Student: The target is VP5: MNVFVYSMRDIKSDFMAPTYSSNDAVAMRNFESAIEQSHDVLFTHRSDFQLFRIGSFDTDTGVLTPEKLPVLIKDGKDVVG

The starting nanobody is: EVQLVESGGGLVQAGGSLRLSCAASGFTVSNLAMGWYRQAPGKQRVVVASILSPDLIVYANSVKGRFTISRDNAKNTVYLQMNSLKPEDTAVYYCARLGVSRGVIGLSWGQGTQVTVSS

This is the structural model for those sequences.
């Protein structure tokens, strides 16, 4: 079974600690929810944050497969709410 | 500098128990995916247990019900409790963390700790 590996990028600093989701739609929903419920810069400066898919992890073998290039899933500037 | 130091290995009879420890430095274990891998002689290193998130813990089928991965955030340490050990569990056990550097994912390893299960 594969899970995908995501990282939020702060354009003012760097890629953040990775997270894991079964697909891009779940990761996107989680990212949007985190922005909407934040009480700090993630809410107020959402245009500084981008969600990327950066690889996958096979839970049966433990093999990580990086993306050749991070895949932009959602830009914080496009999150309404 | 990221460091992982495994300990707690040794020689144990079949049916016995061991608890492995992985002391981490240079990062906080509560924020990252952590896992235990093992490598038997002549074999590839394979995952036995991983914590991908607080709500997502995965075990290899061969160890389900016998091994438990956990972490102690106050001690910045990850554990592997191994019960009902079998000779097939004989291997070097490695603690691993999943990291991201400049958008690239990778695994960092400790030096490993030997577990030998005698029949």
């Amino acid at each position: 079974m594969n899970v995908f590996v995501y990282s939020m990028r702060d354009i003012k600093s760097d890629f953040m600690a990775p997270t894991y989701s079964s697909n891009d739609a779940v990761a996107m929903r989680n990212f949007e929810s985190a922005i909407e419920q934040s009480h700090d810069v993630l809410f107020t400066h959402r245009s500084d944050f981008q969600l990327f898919r950066i690889g996958s992890f096979d839970t049966d073998t433990g093999v990580l497969t990086p993306e050749k290039l991070p895949v932009l899933i959602k830009d914080g500037k496009d999150v309404v709410g | 500098e990221v460091q992982l130091v495994e300990s707690g290995g040794g020689l144990v009879q079949a049916g016995g128990s061991l608890r492995l420890s992985c002391a981490a430095s240079g990062f906080t274990v509560s924020n990252l995916a952590m896992g235990w891998y093992r490598q038997a002689p002549g074999k590839q290193r394979v995952v036995v247990a991983s914590i991908l998130s607080p709500d997502l813990i995965v075990y290899a089928n061969s160890v389900k019900g016998r091994f438990t991965i956990s972490r102690d955030n106050a001690k910045n340490t990850v554990y592997l409790q191994m019960n009902s050990l079998k000779p097939e569990d004989t291997a070097v056990y490695y603690c691993a963390r999943l990291g991201v550097s400049r958008g690239v994912i990778g695994l960092s390893w400790g030096q490993g700790t030997q577990v030998t299960v005698s029949s």

How does it sit on VP5?

Tutor: All structures and binding outcomes here are computational estimates, not measurements. Numbering runs sequentially along each chain, not by an antibody scheme. In the binder's CDR3 loop, Leu98, Val100, Ile105 and Leu107 cover a largely hydrophobic target surface including Pro18, Ile54 and Leu64. CDR1's Leu32 and Ala33 meet target Ala17 and Tyr20, while CDR2's Leu52 and Val58 cover target Tyr20, Phe57 and Thr59. Framework Tyr37 and Val47 rest against the target loop containing Gly62.

Student: Can you tell me whether Leu98 to Asp improves affinity?

Tutor: No, predicted affinity drops. Leucine lies against target Pro18, Tyr20 and Leu64, whereas the variant cannot be placed reliably. Burying a charge among those side chains is probably costly.

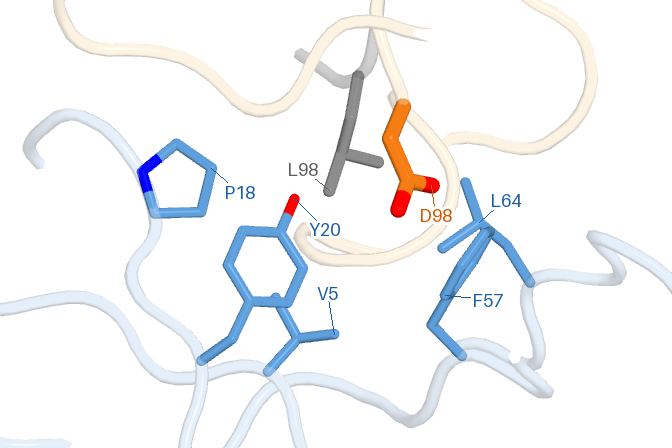
Leu98 to Asp, overlaid on the parent's pose, with the old side chain gray, the new one orange, and target residues including Pro18, Tyr20 and Leu64 blue. Throughout, dashed lines are the polar contacts of just the one model drawn; the text goes by what most predictions agree on, which may be fewer bonds.

Student: Is binding better after Leu52 to Val with Gly106 to Trp, or not?

Tutor: It is predicted to be worse. Leu52 contacts target Tyr20 and Phe57, and CDR3's Gly106 grazes target Leu64, but the variant has no dependable binding mode. Either valine's shorter reach or tryptophan's bulk could be responsible.

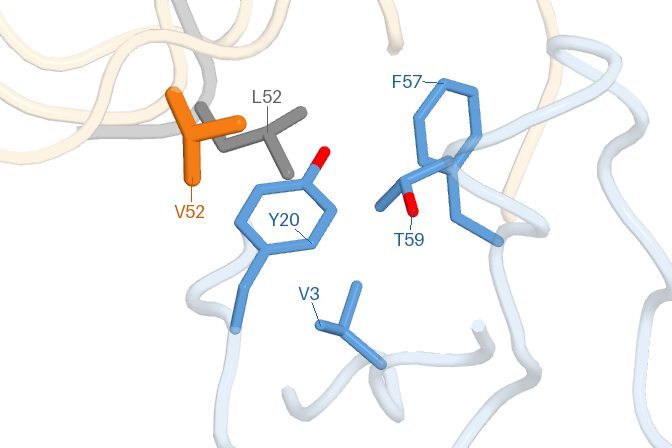
Leu52 to Val, overlaid on the parent's pose, near target Tyr20 and Phe57.

Student: True or false: Ser50 to Arg makes a weaker binder.

Tutor: True, it is expected to weaken. This CDR2 serine just brushes target Phe57, and with arginine the binder's placement becomes uncertain. There may be no room for a long, charged side chain.

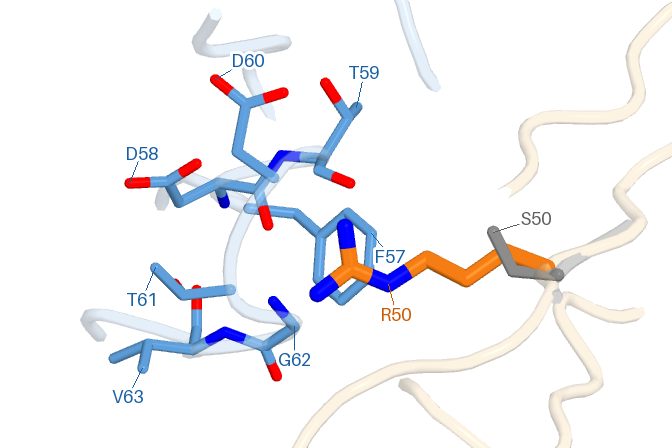
Ser50 to Arg, overlaid on the parent's pose, beside target Phe57 through Val63.

Student: Is Ile105 to Leu bad news for binding?

Tutor: No, the prediction is neutral. Leucine keeps contact with target Val5, Ile54, Gly55 and Leu64 but loses Pro66, while binder Leu98 shifts from target Leu64 to Phe57. Neutral variants are not carried forward, so the starting design remains the parent sequence.

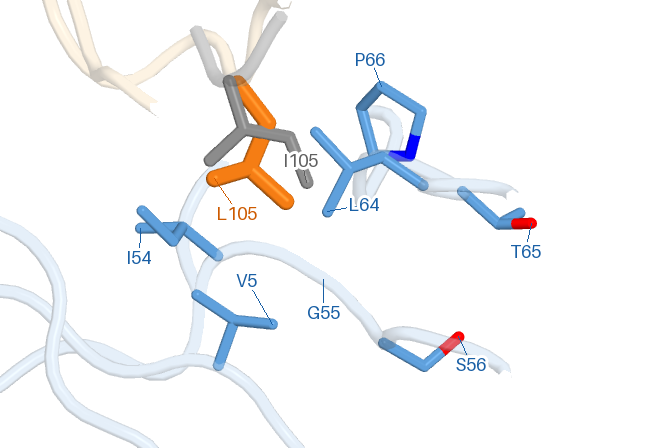
Ile105 to Leu, among target Val5, Ile54, Leu64 and Pro66.

Student: After Leu52 to Ile with Leu98 to Ile, does the nanobody bind more or less avidly?

Tutor: Less avidly, by prediction. Both leucines touch target Tyr20, and no convincing complex emerges without them. Branching nearer the backbone may fit poorly at either position.

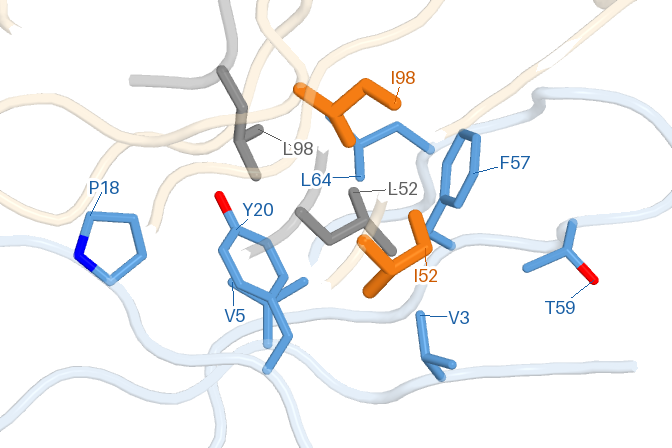
Leu52 to Ile and Leu98 to Ile, near target Tyr20, Phe57 and Leu64.

Student: Does Leu107 to Glu improve affinity?

Tutor: No, computed affinity falls. Leucine leans on target Leu64, and the glutamate variant has no trustworthy placement. A carboxylate is presumably a poor partner for that nonpolar side chain.

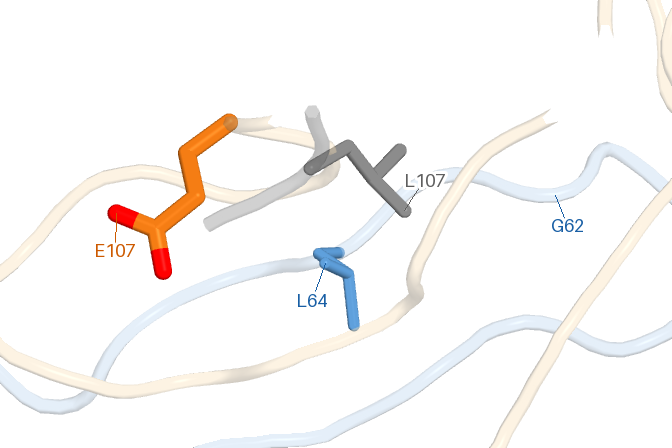
Leu107 to Glu, overlaid on the parent's pose, near target Gly62 and Leu64.

Student: Is binding better after Ile105 to Met?

Tutor: Not better; it is essentially unchanged in the prediction. Flexible methionine reaches the same target residues as isoleucine. Binder Leu98 trades packing against target Tyr20 and Leu64 for a Phe57 contact and a hydrogen bond from its own backbone to Tyr20, while binder Val100 loses target Pro18. These shifts may cancel out.

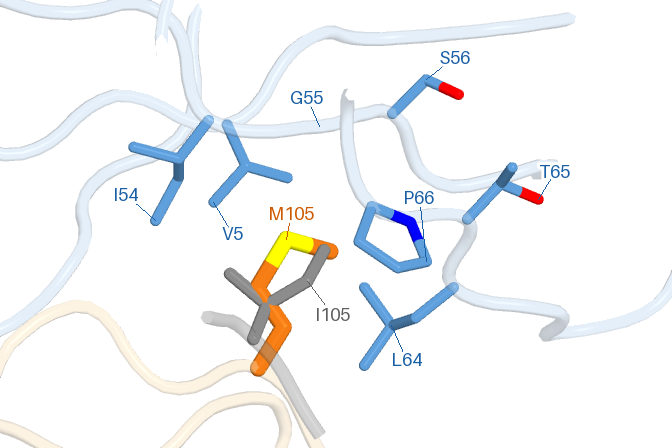
Ile105 to Met, among target Val5, Ile54, Leu64 and Pro66.

Student: True or false: Leu32 to Tyr weakens binding.

Tutor: False, predicted binding strengthens. Leucine meets only target Ala17, whereas tyrosine also covers Pro18, and binder Val100 gains target Phe15. Aromatic rings often sit well against proline, which may explain the gain. This becomes the parent sequence.

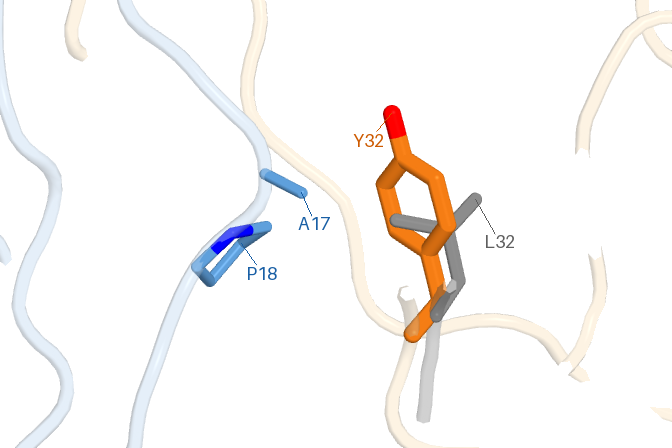
Leu32 to Tyr, beside target Ala17 and Pro18.

Student: Is Ile105 to Pro bad news?

Tutor: No, good news: modelled binding rises. Proline gives up target Val5 and Gly55 but keeps Ile54, Leu64 and Pro66. Binder Val104 gains target Pro66, and binder Val47 forms a backbone-to-backbone hydrogen bond with target Thr61, although binder Leu107 loosens from target Leu64. Proline may stiffen CDR3 in a useful shape, and it is kept.

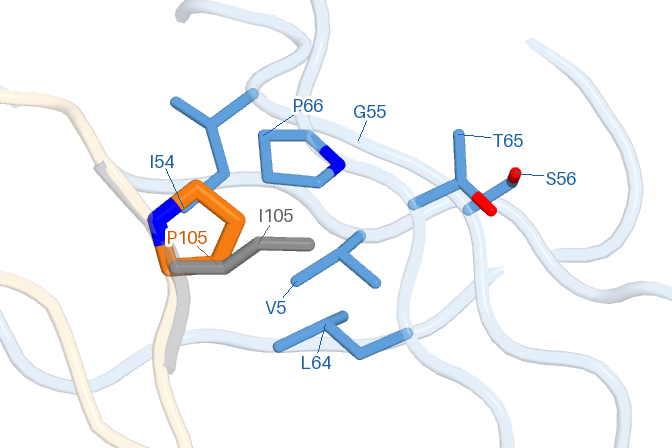
Ile105 to Pro, among target Ile54, Leu64 and Pro66.

Student: After Ala33 to Leu with Leu98 to Ile, is binding more or less avid?

Tutor: Far less avid, the prediction suggests. Both original residues contact target Tyr20, with Leu98 also reaching target Leu64, and the variant finds no reliable fit. Leu33 might crowd the tyrosine, but Ile98 could also be at fault.

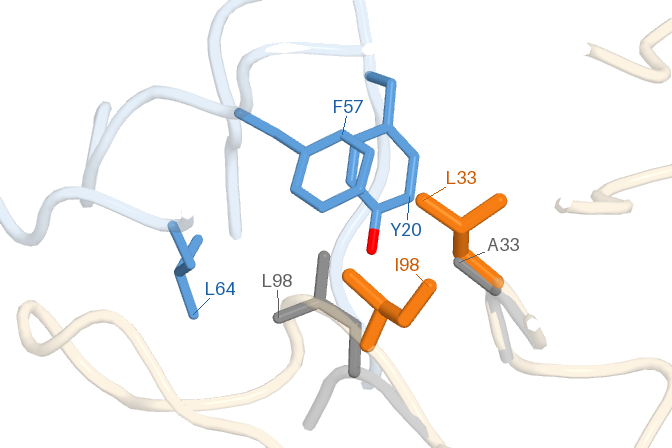
Ala33 to Leu and Leu98 to Ile, overlaid on the parent's pose, near target Tyr20, Phe57 and Leu64.

Student: Can you tell me whether Leu107 to Ile improves affinity?

Tutor: Yes, predicted affinity improves. Leucine now only skims target Gly62 and Leu64, whereas isoleucine settles against Leu64, perhaps because its shape suits the proline-containing loop. Binder Leu98 moves from target Leu64 to Phe57. Ile107 joins the parent sequence.

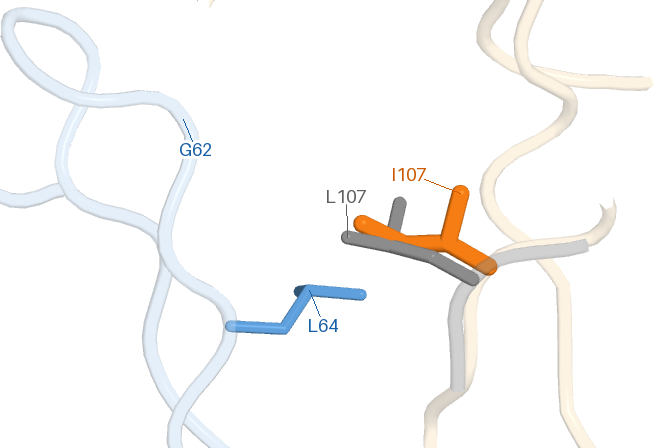
Leu107 to Ile, beside target Gly62 and Leu64.

Student: Is binding better after Ala33 to Gly with Leu98 to Phe, or not?

Tutor: Better, yes, as computed. Both positions ease away from target Tyr20, Phe98 keeps the contact with target Phe57, and binder Val47 loses its hydrogen bond to target Thr61. Those contacts do not explain the gain. Glycine might make room for the ring, but neither substitution can be credited alone. Both carry forward.

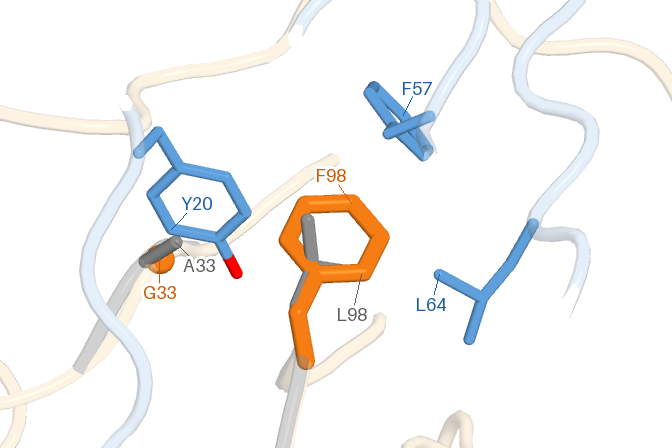
Ala33 to Gly and Leu98 to Phe, near target Tyr20, Phe57 and Leu64.

Student: True or false: Arg102 to Leu makes a weaker binder.

Tutor: True, it is predicted to be much weaker. Either CDR3 residue only grazes target Asp14 and Phe15, though binder Val100 loses target Pro18 in the variant. That hardly accounts for so large a drop; losing arginine's attraction to the aspartate may contribute.

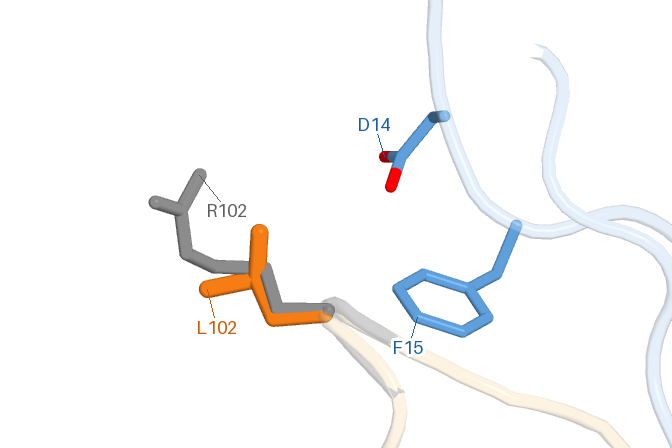
Arg102 to Leu, near target Asp14 and Phe15.

Student: Is Asn31 to Arg bad news for binding?

Tutor: No, it is expected to be neutral. Both side chains make only glancing contact with target Ala17, so this CDR1 position seems peripheral. Asn31 stays.

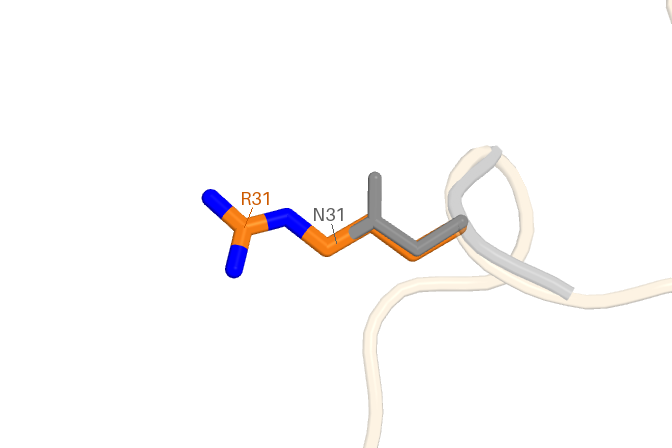
Asn31 to Arg, with no target residue close enough to be drawn.

Student: After Phe98 to Tyr, does it bind more or less avidly?

Tutor: Apparently neither; predicted binding holds level. Both rings rest on target Phe57, and the hydroxyl seems to add nothing. Phe98 stays.

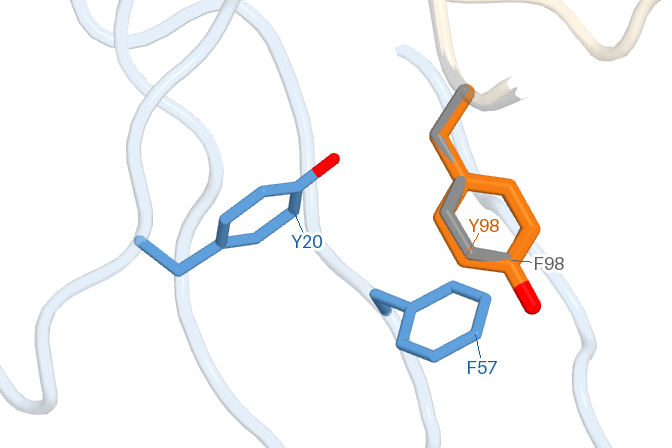
Phe98 to Tyr, beside target Tyr20 and Phe57.

Student: Does Tyr32 to Leu with Gly103 to His improve affinity?

Tutor: No, computed affinity drops sharply, and the binding mode becomes uncertain. Removing the ring that covers target Ala17 and Pro18 reverses an earlier gain. Histidine may also crowd the spot where CDR3's Gly103 brushes target Phe15, Ile54 and Pro70, but its share is unknown.

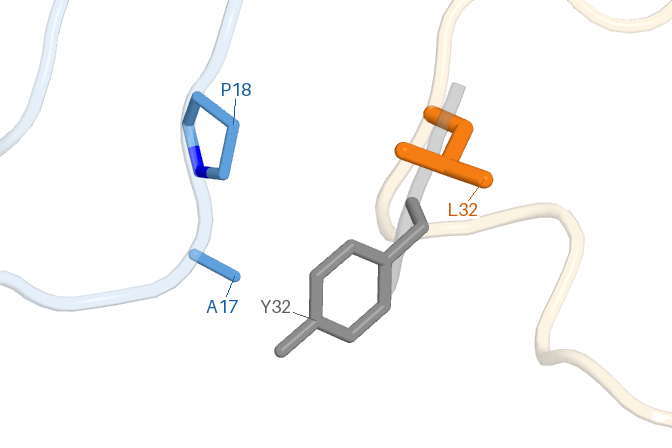
Tyr32 to Leu, beside target Ala17 and Pro18.

Student: Is binding better after Asn31 to Ser with Leu52 to Ile?

Tutor: No, it is predicted to be far worse, with no dependable placement. Asn31 only skims target Ala17, while Leu52 lies against target Tyr20 and Phe57. That makes Ile52 the likelier cause, although no variant isolates it.

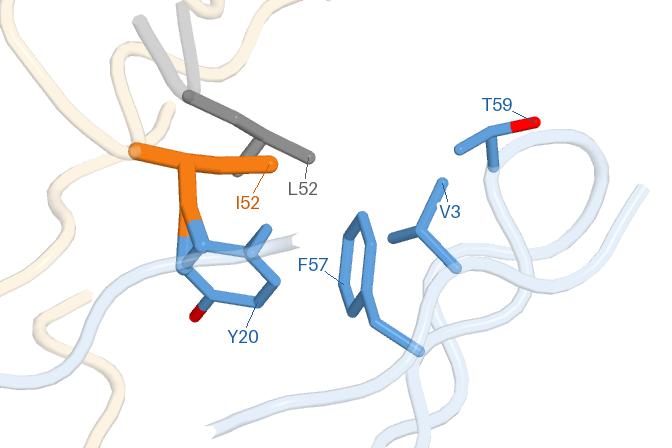
Leu52 to Ile, near target Tyr20 and Phe57.

Student: Is Gly106 to Met bad news?

Tutor: No, modelled binding is about the same. Like glycine, methionine scarcely reaches target Leu64, so its extra surface appears to go unused. Gly106 stays.

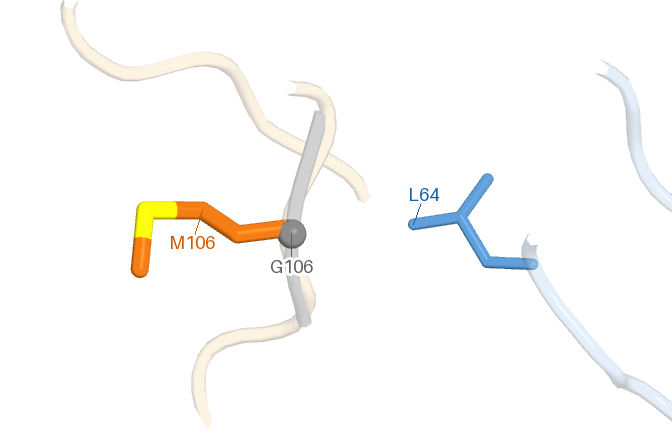
Gly106 to Met, near target Leu64.

Student: Which design ranks best overall?

Tutor: The one carrying Tyr32, Gly33, Phe98, Pro105 and Ile107. It is predicted to bind far better than the start, with a confidently modelled interface. Its sequence is: EVQLVESGGGLVQAGGSLRLSCAASGFTVSNYGMGWYRQAPGKQRVVVASILSPDLIVYANSVKGRFTISRDNAKNTVYLQMNSLKPEDTAVYYCARFGVSRGVPGISWGQGTQVTVSS

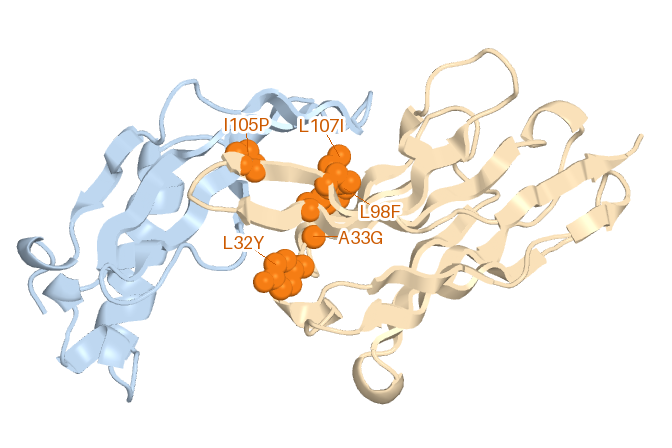
The whole final complex, with the target pale blue, the binder pale orange, and side chains that differ from the start as orange spheres.

Student: So what does VP5 want from a binder?

Tutor: The predictions favor closely fitted hydrophobic and aromatic side chains. That means tyrosine at binder position 32 over target Ala17 and Pro18, and phenylalanine or tyrosine at 98, alongside glycine at 33, against target Phe57. They also favor proline at 105 on target Ile54, Leu64 and Pro66, with isoleucine at 107 sharing that leucine.

The rest of the modelled interface comes from binder Val47, Leu52, Val58, Val100 and Val104, plus Tyr37, which hydrogen-bonds to the backbone of target Gly62. Binder Arg102 is worth keeping despite its light contact, while Arg31 and Met106 are tolerated without benefit.

On the binder, the predictions disfavor acidic residues at 98 or 107 and arginine at 50. With less certainty, because the substitutions come in pairs, they also argue against valine or isoleucine at 52, isoleucine at 98, and added bulk at 33 or 103.